# Side-chain replacements in a minibinder against a Wolbachia DUF2188 protein

The target was a DUF2188 domain-containing protein from Wolbachia pipientis. Its site was a surface of β-strands bearing phenylalanine, valine and histidine side chains, bordered by loops and a polar N-terminal segment.

Target sequence: MTMQRRSTQRQSGEGKVFIHVTPSKNDSKWHVKEIGSKDEPRVYDTKEQAVKEAERDAREKSAREDVKSHVVIHDEHGKFEVVENFESH

Starting minibinder, 85 residues: SLRFIRMLFESKKDPSDRVLVNVVVDENGNATVVYRGKHGEGTFVLDVDPKERNINIAALVFMEIRRRVPGLRLASADIDASDLQ

Computed backbone of the complex, before any changes:
Amino acid sequence: MTMQRRSTQRQSGEGKVFIHVTPSKNDSKWHVKEIGSKDEPRVYDTKEQAVKEAERDAREKSAREDVKSHVVIHDEHGKFEVVENFESH
Amino acid sequence: SLRFIRMLFESKKDPSDRVLVNVVVDENGNATVVYRGKHGEGTFVLDVDPKERNINIAALVFMEIRRRVPGLRLASADIDASDLQ
Repeated sequence: MTMQRRSTQRQSGEGKVFIHVTPSKNDSKWHVKEIGSKDEPRVYDTKEQAVKEAERDAREKSAREDVKSHVVIHDEHGKFEVVENFESH
Repeated sequence: SLRFIRMLFESKKDPSDRVLVNVVVDENGNATVVYRGKHGEGTFVLDVDPKERNINIAALVFMEIRRRVPGLRLASADIDASDLQ
């Protein structure tokens, strides 16, 4: 009998806030947008600036609202690249 | 109807070592995730909002896969870009 076991486990998909960093083809800029928000995307000159601002927003929102926030970072072609998680604790 | 997400992860140390991830999301928000590779394998279910967008479900899967199998990066994902609305 092996010590390793594979089993189906059930978990809550607890993500509450998703902030996306995406390139814009129209102006060669980078957008930060919270999915589901009515706010216009915020626009920055570089990916690095947009990521830093998204991380700050996610951190502040997690602390303020006691929720998990996720920064979904897209590459220069608009494809999903990496996710950063921010928790209130 | 069912929704599908496919993701391919690579080991940061050795890109030839890959983890293949398949996600099936049913109408009730059960996202069944099956992953297989040298670095680990398993199955789990995430409870998501049935109307949650595929890109956000993929983000949740990304984080759980990396927690279960450290040292991976995402190499590709089959996600509709129109989900960014």

All structures and binding outcomes were computed, not measured.

At the start, the binder's helix lay across target Phe18, His20, Phe80 and Val83, while its fourth strand paired with the target's N-terminal segment. Each design was made from, and compared with, the best design so far. Residues belong to the binder unless labelled as the target's.

## Design 1: Leu46→Tyr/Asn56→Ser/Arg68→Ile

In the helix, Asn56 lay against target Phe18 and hydrogen-bonded to target His20. Arg68 hydrogen-bonded to target Gln11, which Leu46 grazed. With the three replacements applied, predicted binding went down sharply.

No reliable complex emerged. Serine may have been too short to reach the histidine, but its effect was not isolated.

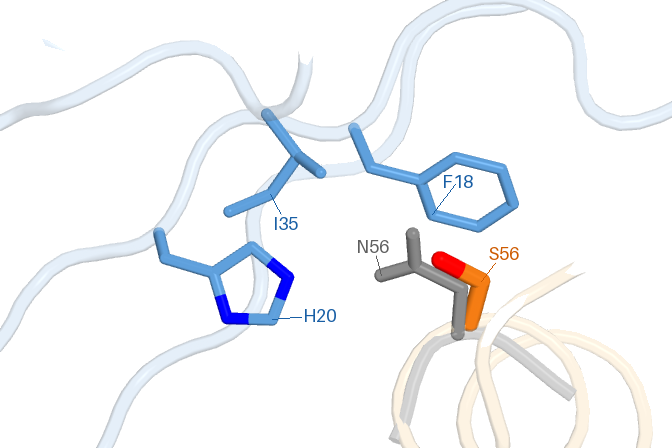
Asn56→Ser overlaid on the earlier pose, with the old side chain gray, the new one orange and target Phe18, His20 and Ile35 blue. Throughout, dashed lines are the polar contacts of just the one model drawn; the discussion ignores those that don't recur across predictions.

## Design 2: Arg53→His/Ala58→Gly/Leu60→Phe

Loop residue Arg53 touched target Ile35. In the helix, Ala58 met target Phe80, and Leu60 met target Gly13, Phe18 and His70. For this variant, modelled binding deteriorated greatly.

His53 kept its partner, Gly58 hardly reached its own, and Phe60 met target Gln11 and Phe18. Val45 lost its backbone pairing with the target. Glycine may have loosened the helix, or the larger ring may have displaced the target's N-terminal segment.

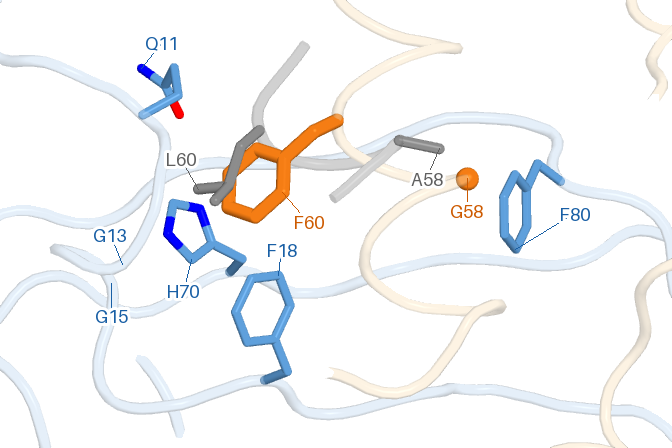
Leu60→Phe and Ala58→Gly with target Gln11, Gly13, Phe18, His70 and Phe80.

## Design 3: Asn56→Tyr/Glu64→Arg/Arg67→Leu

Of these helix residues, Asn56 hydrogen-bonded to target His20 and Glu64 to target Gln11, while Arg67 had no steady partner. Taken together, the replacements appeared to disfavor predicted binding strongly.

The binder could not be placed with confidence. Both designs that replaced Asn56 ended this way, suggesting that its small amide suited the site, although each carried other changes.

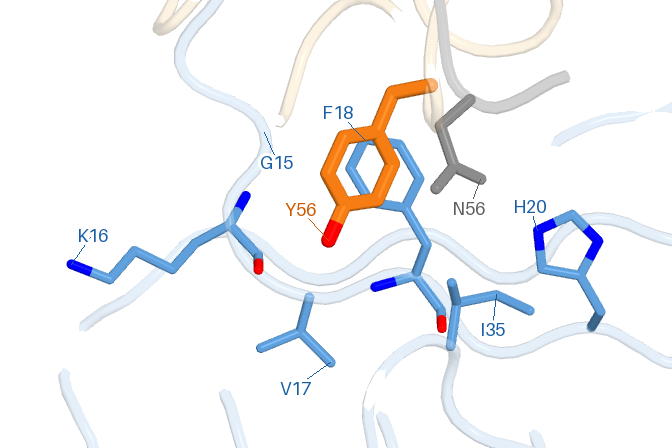
Asn56→Tyr overlaid on the earlier pose, near target Phe18, His20 and Ile35.

## Design 4: Leu46→Asn/Phe62→Trp/Arg68→Leu

Helix residue Phe62 rested on target Phe80, Val82 and Val83, while Leu46 and Arg68 adjoined target Gln11. When the binder took on these replacements, its predicted engagement was roughly preserved, and they were not kept.

Trp62 covered the same three residues, so a larger aromatic ring seemed tolerable. Asn46 and Leu68 made no lasting contact, and Asp47 lost its backbone hydrogen bonds to target Gln11 and Gly13.

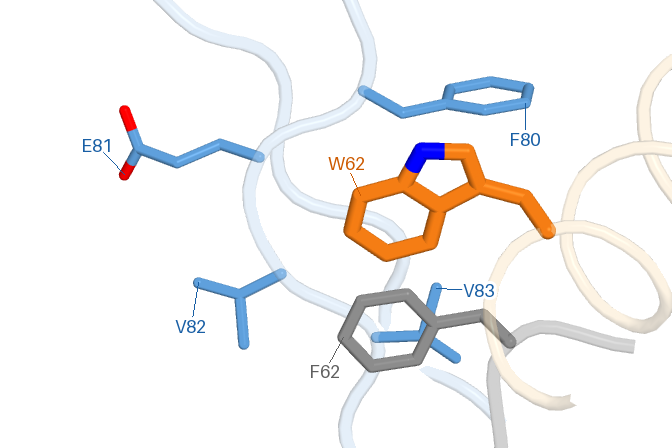
Phe62→Trp with target Phe80, Glu81, Val82 and Val83.

## Design 5: Phe62→Leu/Met63→Arg/Ile79→Gln

Phe62 and fifth-strand Ile79 both touched target Phe80, and helix residue Met63 lay against target His70, Val83 and Asn85. In the prediction, this mutant looked like a long step backward.

No dependable pose was found. Arginine and glutamine are costly to bury, and probably suited this largely nonpolar patch poorly.

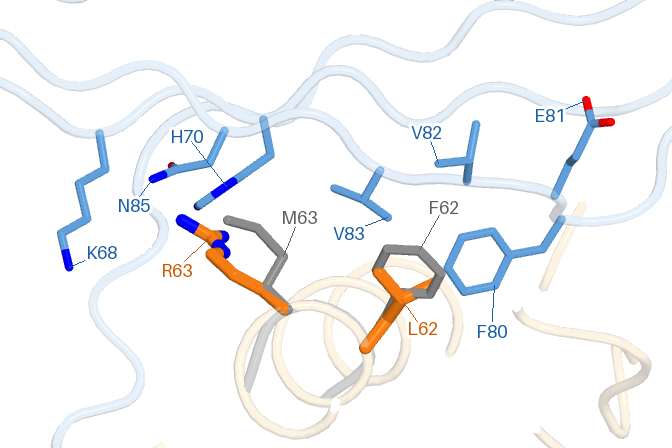
Phe62→Leu and Met63→Arg overlaid on the earlier pose, near target His70, Phe80, Val83 and Asn85.

## Design 6: Ile55→Leu/Phe62→Met/Arg66→Leu

Along the helix, Ile55 touched target His20, His74 and Phe80, Phe62 covered target Phe80, Val82 and Val83, and Arg66 brushed target Val82. Once the replacements were applied, computed binding fell steeply.

Leu55 lost target His74, Met62 exchanged target Val83 for target Glu81, and Leu66 had no steady partner. Positions 55 and 62 remained hydrophobic, so shape may have mattered too.

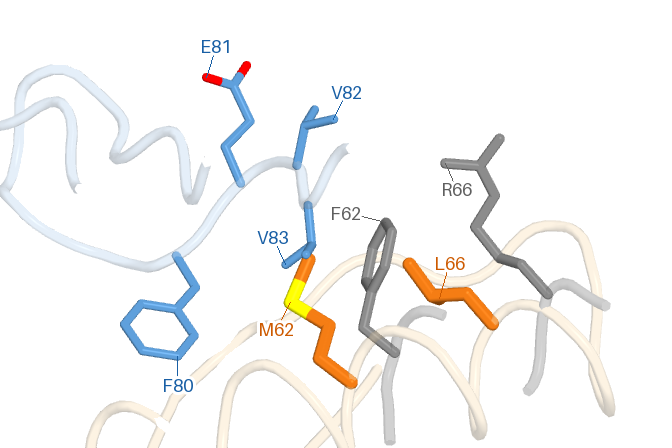
Phe62→Met and Arg66→Leu with target Phe80, Glu81, Val82 and Val83.

## Design 7: Gly40→Glu

Gly40 sat in a loop with no steady target contact. For the glutamate variant, predicted binding deteriorated.

Glu40 also stayed clear of the target, so contacts did not explain the result.

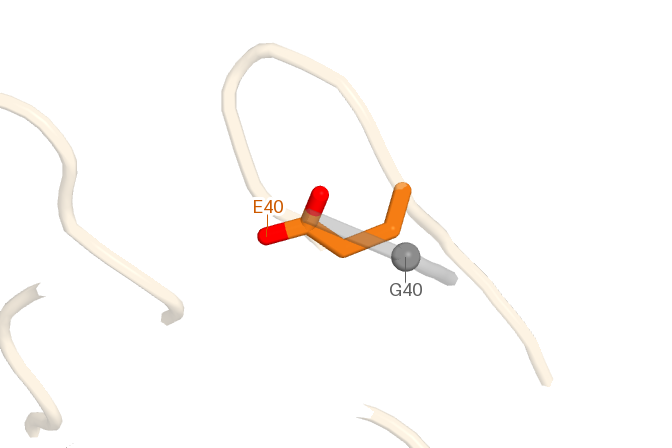
Gly40→Glu, with no target residue close enough to draw.

## Design 8: Ile55→Phe

Ile55 lay among target His20, His74 and Phe80. Taken on its own, its replacement by phenylalanine appeared to disfavor modelled binding strongly.

Phe55 kept the latter two partners, but both it and Leu84 lost target His20. Leucine had also accompanied a large decline, suggesting that isoleucine's compact, β-branched shape fitted this spot.

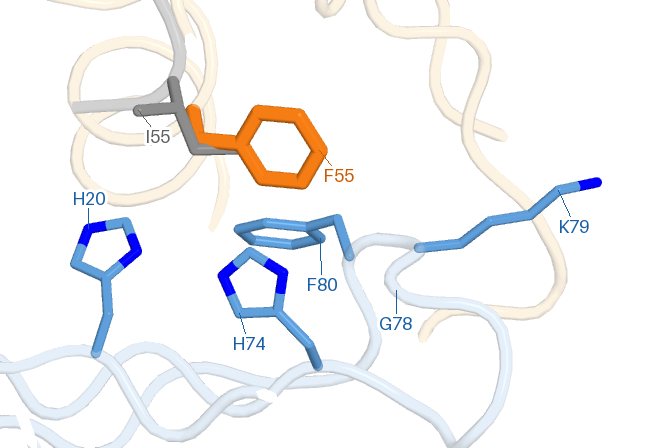
Ile55→Phe with target His20, His74 and Phe80.

## Design 9: Val45→Thr

In the fourth strand, Val45 made backbone hydrogen bonds to target Gln9 and Gln11 and touched target Arg10. When the binder took on threonine, its predicted engagement was enhanced, and this became the best design so far.

Thr45 had no steady target contact, and Asp47 lost its backbone bond to target Gln11. Meanwhile, Glu52 reached target Phe18, and Ala59 left target Val83 and gained target Val72 and Phe80. Exchanging a methyl group for a hydroxyl may have released the target's N-terminal segment and let the helix settle better on the strands.

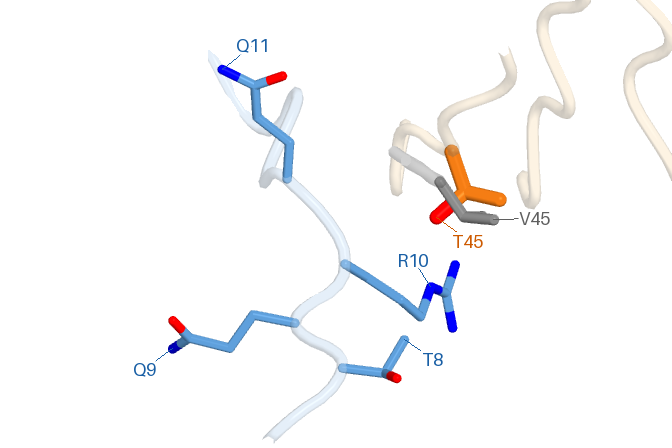
Val45→Thr with target Thr8, Gln9, Arg10 and Gln11.

## Design 10: Leu46→Tyr/Asp47→Ser/Arg68→Ser

With Thr45 in place, Asp47 touched target Arg10, while Leu46 and Arg68 had no steady partners. As modelled, the mutant looked like a major setback.

Tyr46 and Ser47 only grazed target Arg10, and Ser68 hydrogen-bonded to target Arg6. The binder shifted, and the contacts newly gained by Glu52 and Ala59 disappeared. Losing that packing, or the negative charge beside an arginine, may have outweighed the new bond.

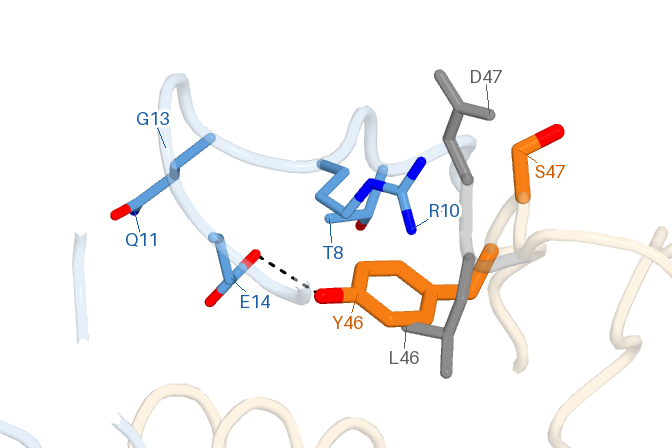
Asp47→Ser and Leu46→Tyr with target Thr8, Arg10 and Gln11.

## Design 11: Met7→Leu

Met7, in the first strand, made no consistent target contact. With leucine substituted, predicted binding went down markedly.

Leu7 brushed target Phe80, but Ala59 lost target Val72 and Phe80, and Glu52 lost target Phe18. The branched side chain perhaps acted indirectly, altering how the helix was seated.

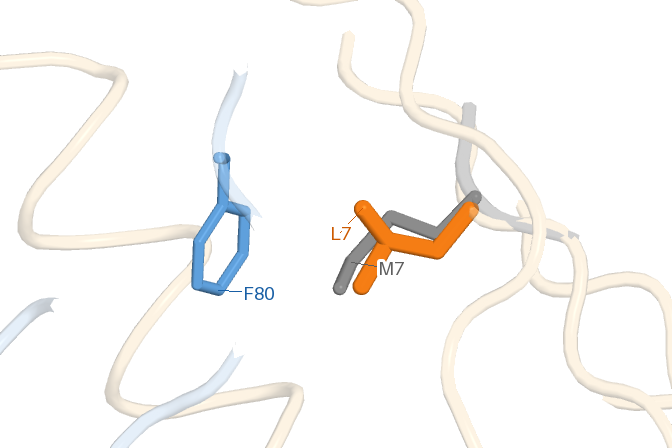
Met7→Leu near target Phe80, with the old binder overlaid on the new pose.

## Design 12: Asp47→Glu/Phe62→Tyr/Ser76→Asn

Asp47 touched target Arg10, Phe62 spanned target Phe80 through Val83, and fifth-strand Ser76 had no steady partner. For this variant, binding was predicted to deteriorate.

Asn76 hydrogen-bonded to target Lys79, but Glu47 lost its contact. Tyr62 no longer met target Glu81, whose backbone also lost a hydrogen bond from Arg66. The added hydroxyl may have disturbed the fit along this strand.

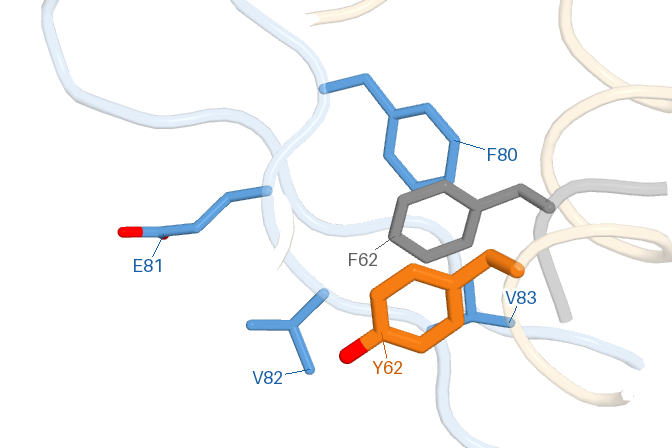
Phe62→Tyr with target Phe80, Glu81, Val82 and Val83.

## Design 13: Lys12→Glu/Asn28→Lys/Thr45→Val

Neither Thr45 nor loop residues Lys12 and Asn28 steadily touched the target. Taken together, the replacements appeared to disfavor computed binding.

Val45 again paired with target Gln9 and Gln11, while Glu52 and Ala59 gave up the contacts gained in Design 9. This supported the idea that strand pairing competed with helix packing, although the two charge changes could have contributed from a distance.

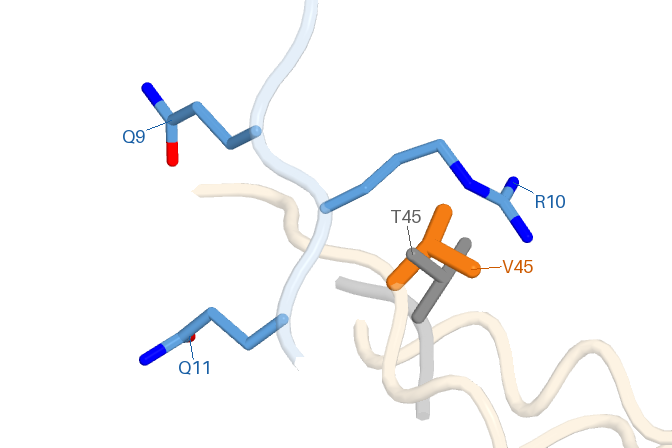
Thr45→Val with target Gln9, Arg10 and Gln11.

## Design 14: Phe62→Val/Glu64→Ala/Arg68→Leu

Of these helix residues, only Phe62 held steady contacts, along target Phe80 through Val83. When the binder took on the replacements, its predicted engagement was severely impaired.

Val62 reached only target Phe80 and Val83. Arg66 lost its bond to target Glu81, and Ile79 lost target Phe80. Valine was probably too small here, and new contacts with target Met1 and Met3 apparently did not compensate.

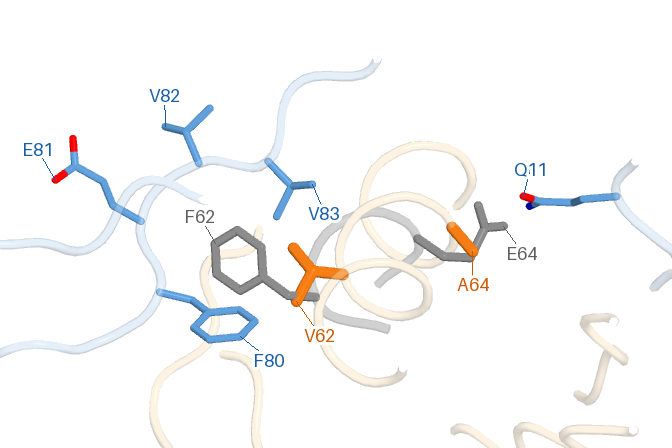
Phe62→Val and Glu64→Ala with target Gln11 and Phe80 through Val83.

## Design 15: Asn30→Gln/Arg53→Lys/Leu84→Glu

Arg53 rested on target Ile35, Leu84 near the binder's end skimmed target His20, Thr22, Lys33 and Ile35, and third-strand Asn30 had no steady partner. In the model, this mutant looked like a large step backward.

None of the new side chains held a contact, and the binder moved, with Ala59 leaving target Val72 and Phe80. Loss of nonpolar cover around target Ile35 was one plausible cause.

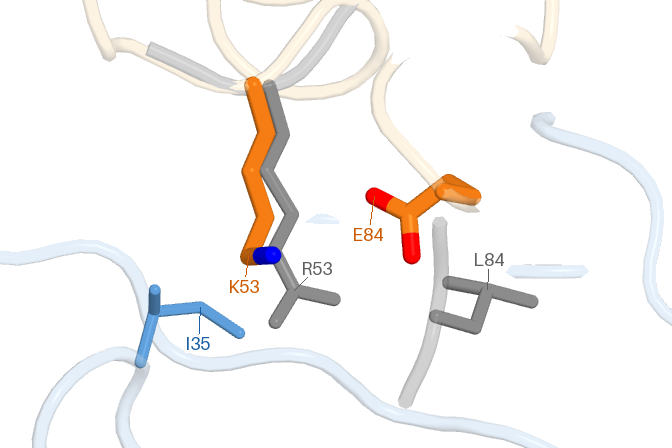
Leu84→Glu and Arg53→Lys with target Ile35, the old binder overlaid on the new pose.

## Design 16: Ala58→Ile/Phe62→Leu/Met63→Tyr

Ala58 and Phe62 shared target Phe80, and Met63 touched target Val83 and Asn85. With these helix replacements applied, expected binding dropped sharply.

Ile58 and Tyr63 retained their partners, but Leu62 lost target Glu81 and Val82, and Ala59 lost target Phe80. Leucine likely covered too little of the strand, and added bulk at position 58 may have propped the helix away.

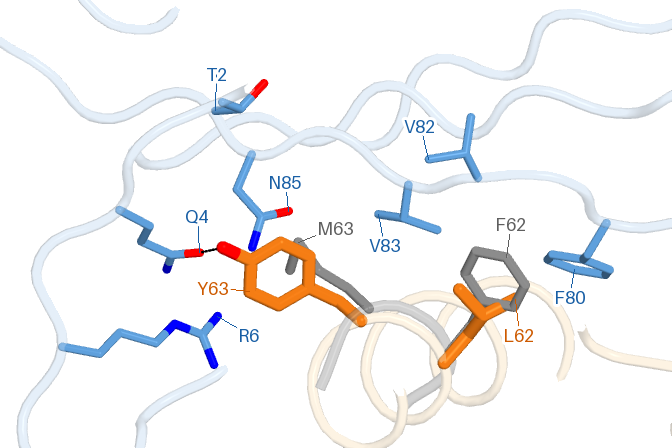
Phe62→Leu and Met63→Tyr with target Phe80, Val82, Val83 and Asn85.

## Design 17: Arg53→His/Arg73→Lys/Ser76→Thr

Arg53 touched target Ile35, whereas Ser76 and loop residue Arg73 had no lasting contacts. For this variant, predicted binding improved, and all three replacements were carried forward alongside Thr45.

His53 stayed on target Ile35, now joined by Asn56, and Leu84 reached target Thr22. Lys73 and Thr76 had no steady partners. The compact histidine may have let the loop sit closer, but it was never tried alone and had also been part of the unfavorable Design 2.

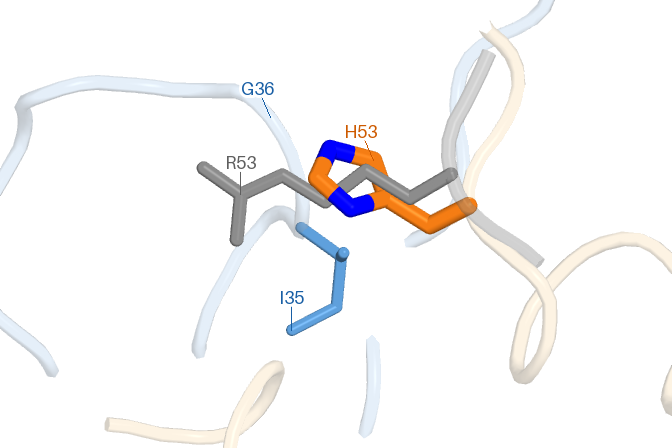
Arg53→His with target Ile35 and Gly36.

## Design 18: Gly40→Glu/Leu74→Asn/Asp78→Thr

Loop residue Leu74 lay against target Phe80, while Gly40 and fifth-strand Asp78 had no steady contacts. Taken together, the replacements appeared to favor predicted binding, making this the best design so far.

Asn74 let go of the target, Thr78 grazed target Lys79, and the binder shifted. Glu10 formed a salt bridge with that lysine, Thr76 leaned against it, and His53 reached target Gly36. These gains perhaps outweighed losses such as Leu60 leaving target His70. Gly40→Glu had been unfavorable alone, so either its companions offset it or its effect depended on context.

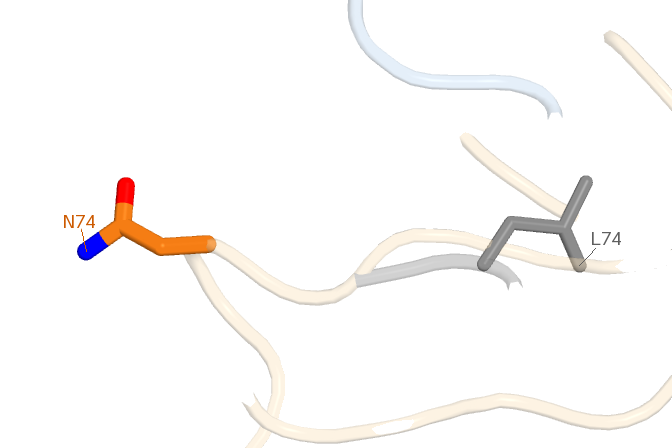
Leu74→Asn, with the old binder overlaid on the new pose and no target residue close enough to draw.

## Design 19: Arg66→Lys/Arg68→Gln/Ile79→Leu

Arg66 hydrogen-bonded to the backbone of target Glu81, Ile79 touched target Phe80, and Arg68 had no steady partner. When the binder took on these replacements, its predicted engagement was about preserved, and they were not adopted.

Lys66 and Leu79 reproduced the old contacts, probably because they conserved the chemistry, although the pose moved and Ile55 lost target Phe80.

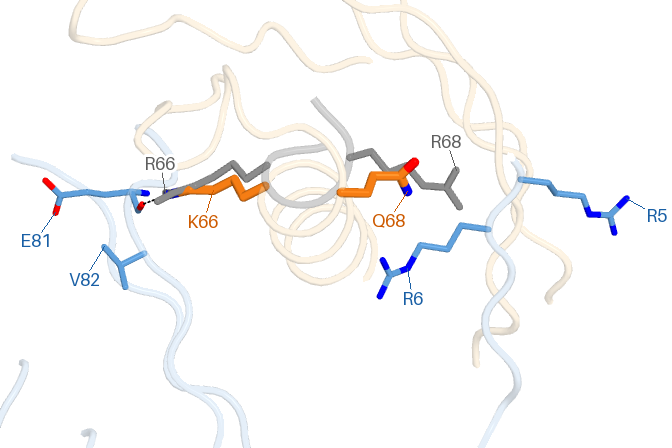
Arg66→Lys and Arg68→Gln with target Arg5, Arg6, Glu81 and Val82.

## The final design and the target's preferences

Design 18 was the best overall, with predicted binding far better than at the start. It carried Gly40→Glu/Val45→Thr/Arg53→His/Arg73→Lys/Leu74→Asn/Ser76→Thr/Asp78→Thr, and its interface was modelled with confidence.

Final sequence: SLRFIRMLFESKKDPSDRVLVNVVVDENGNATVVYRGKHEEGTFTLDVDPKEHNINIAALVFMEIRRRVPGLKNATATIDASDLQ

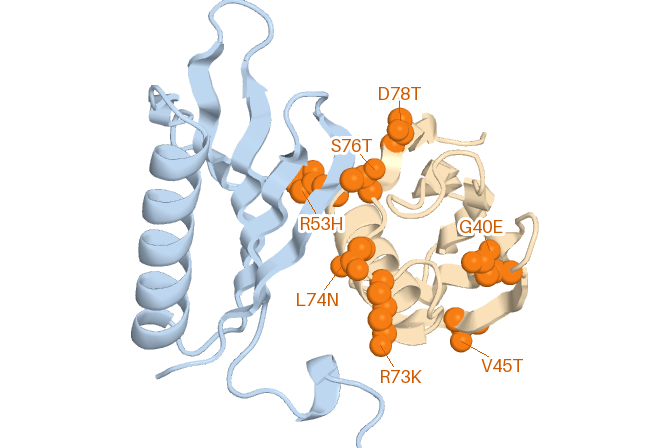
The final complex, with the target pale blue, the binder pale orange and side chains that differ from the start as orange spheres.

The predictions favored a helix fitted closely over target Phe18, Val72, Phe80 and Val83. It presented β-branched Ile55, the Asn56 amide for target His20, small alanines at 58 and 59, nonpolar Leu60 and Met63, and an aromatic ring at 62, where phenylalanine served and tryptophan seemed tolerable. Most of these preferences were inferred from contacts and combined replacements.

Around that core, the favored design placed His53 against target Ile35, a hydrogen-bond donor at 66 by the backbone of target Glu81, and acidic Glu10 beside target Lys79. Target Phe80 received an aliphatic side chain from position 79 and a backbone hydrogen bond from Ala77. Threonine was preferred to valine at 45, even at the cost of pairing with the target's N-terminal segment.

The predictions argued against phenylalanine at 55 and leucine at 7 and, less directly, against replacing Asn56, removing the ring at 62 or putting strongly polar side chains at 63 and 79.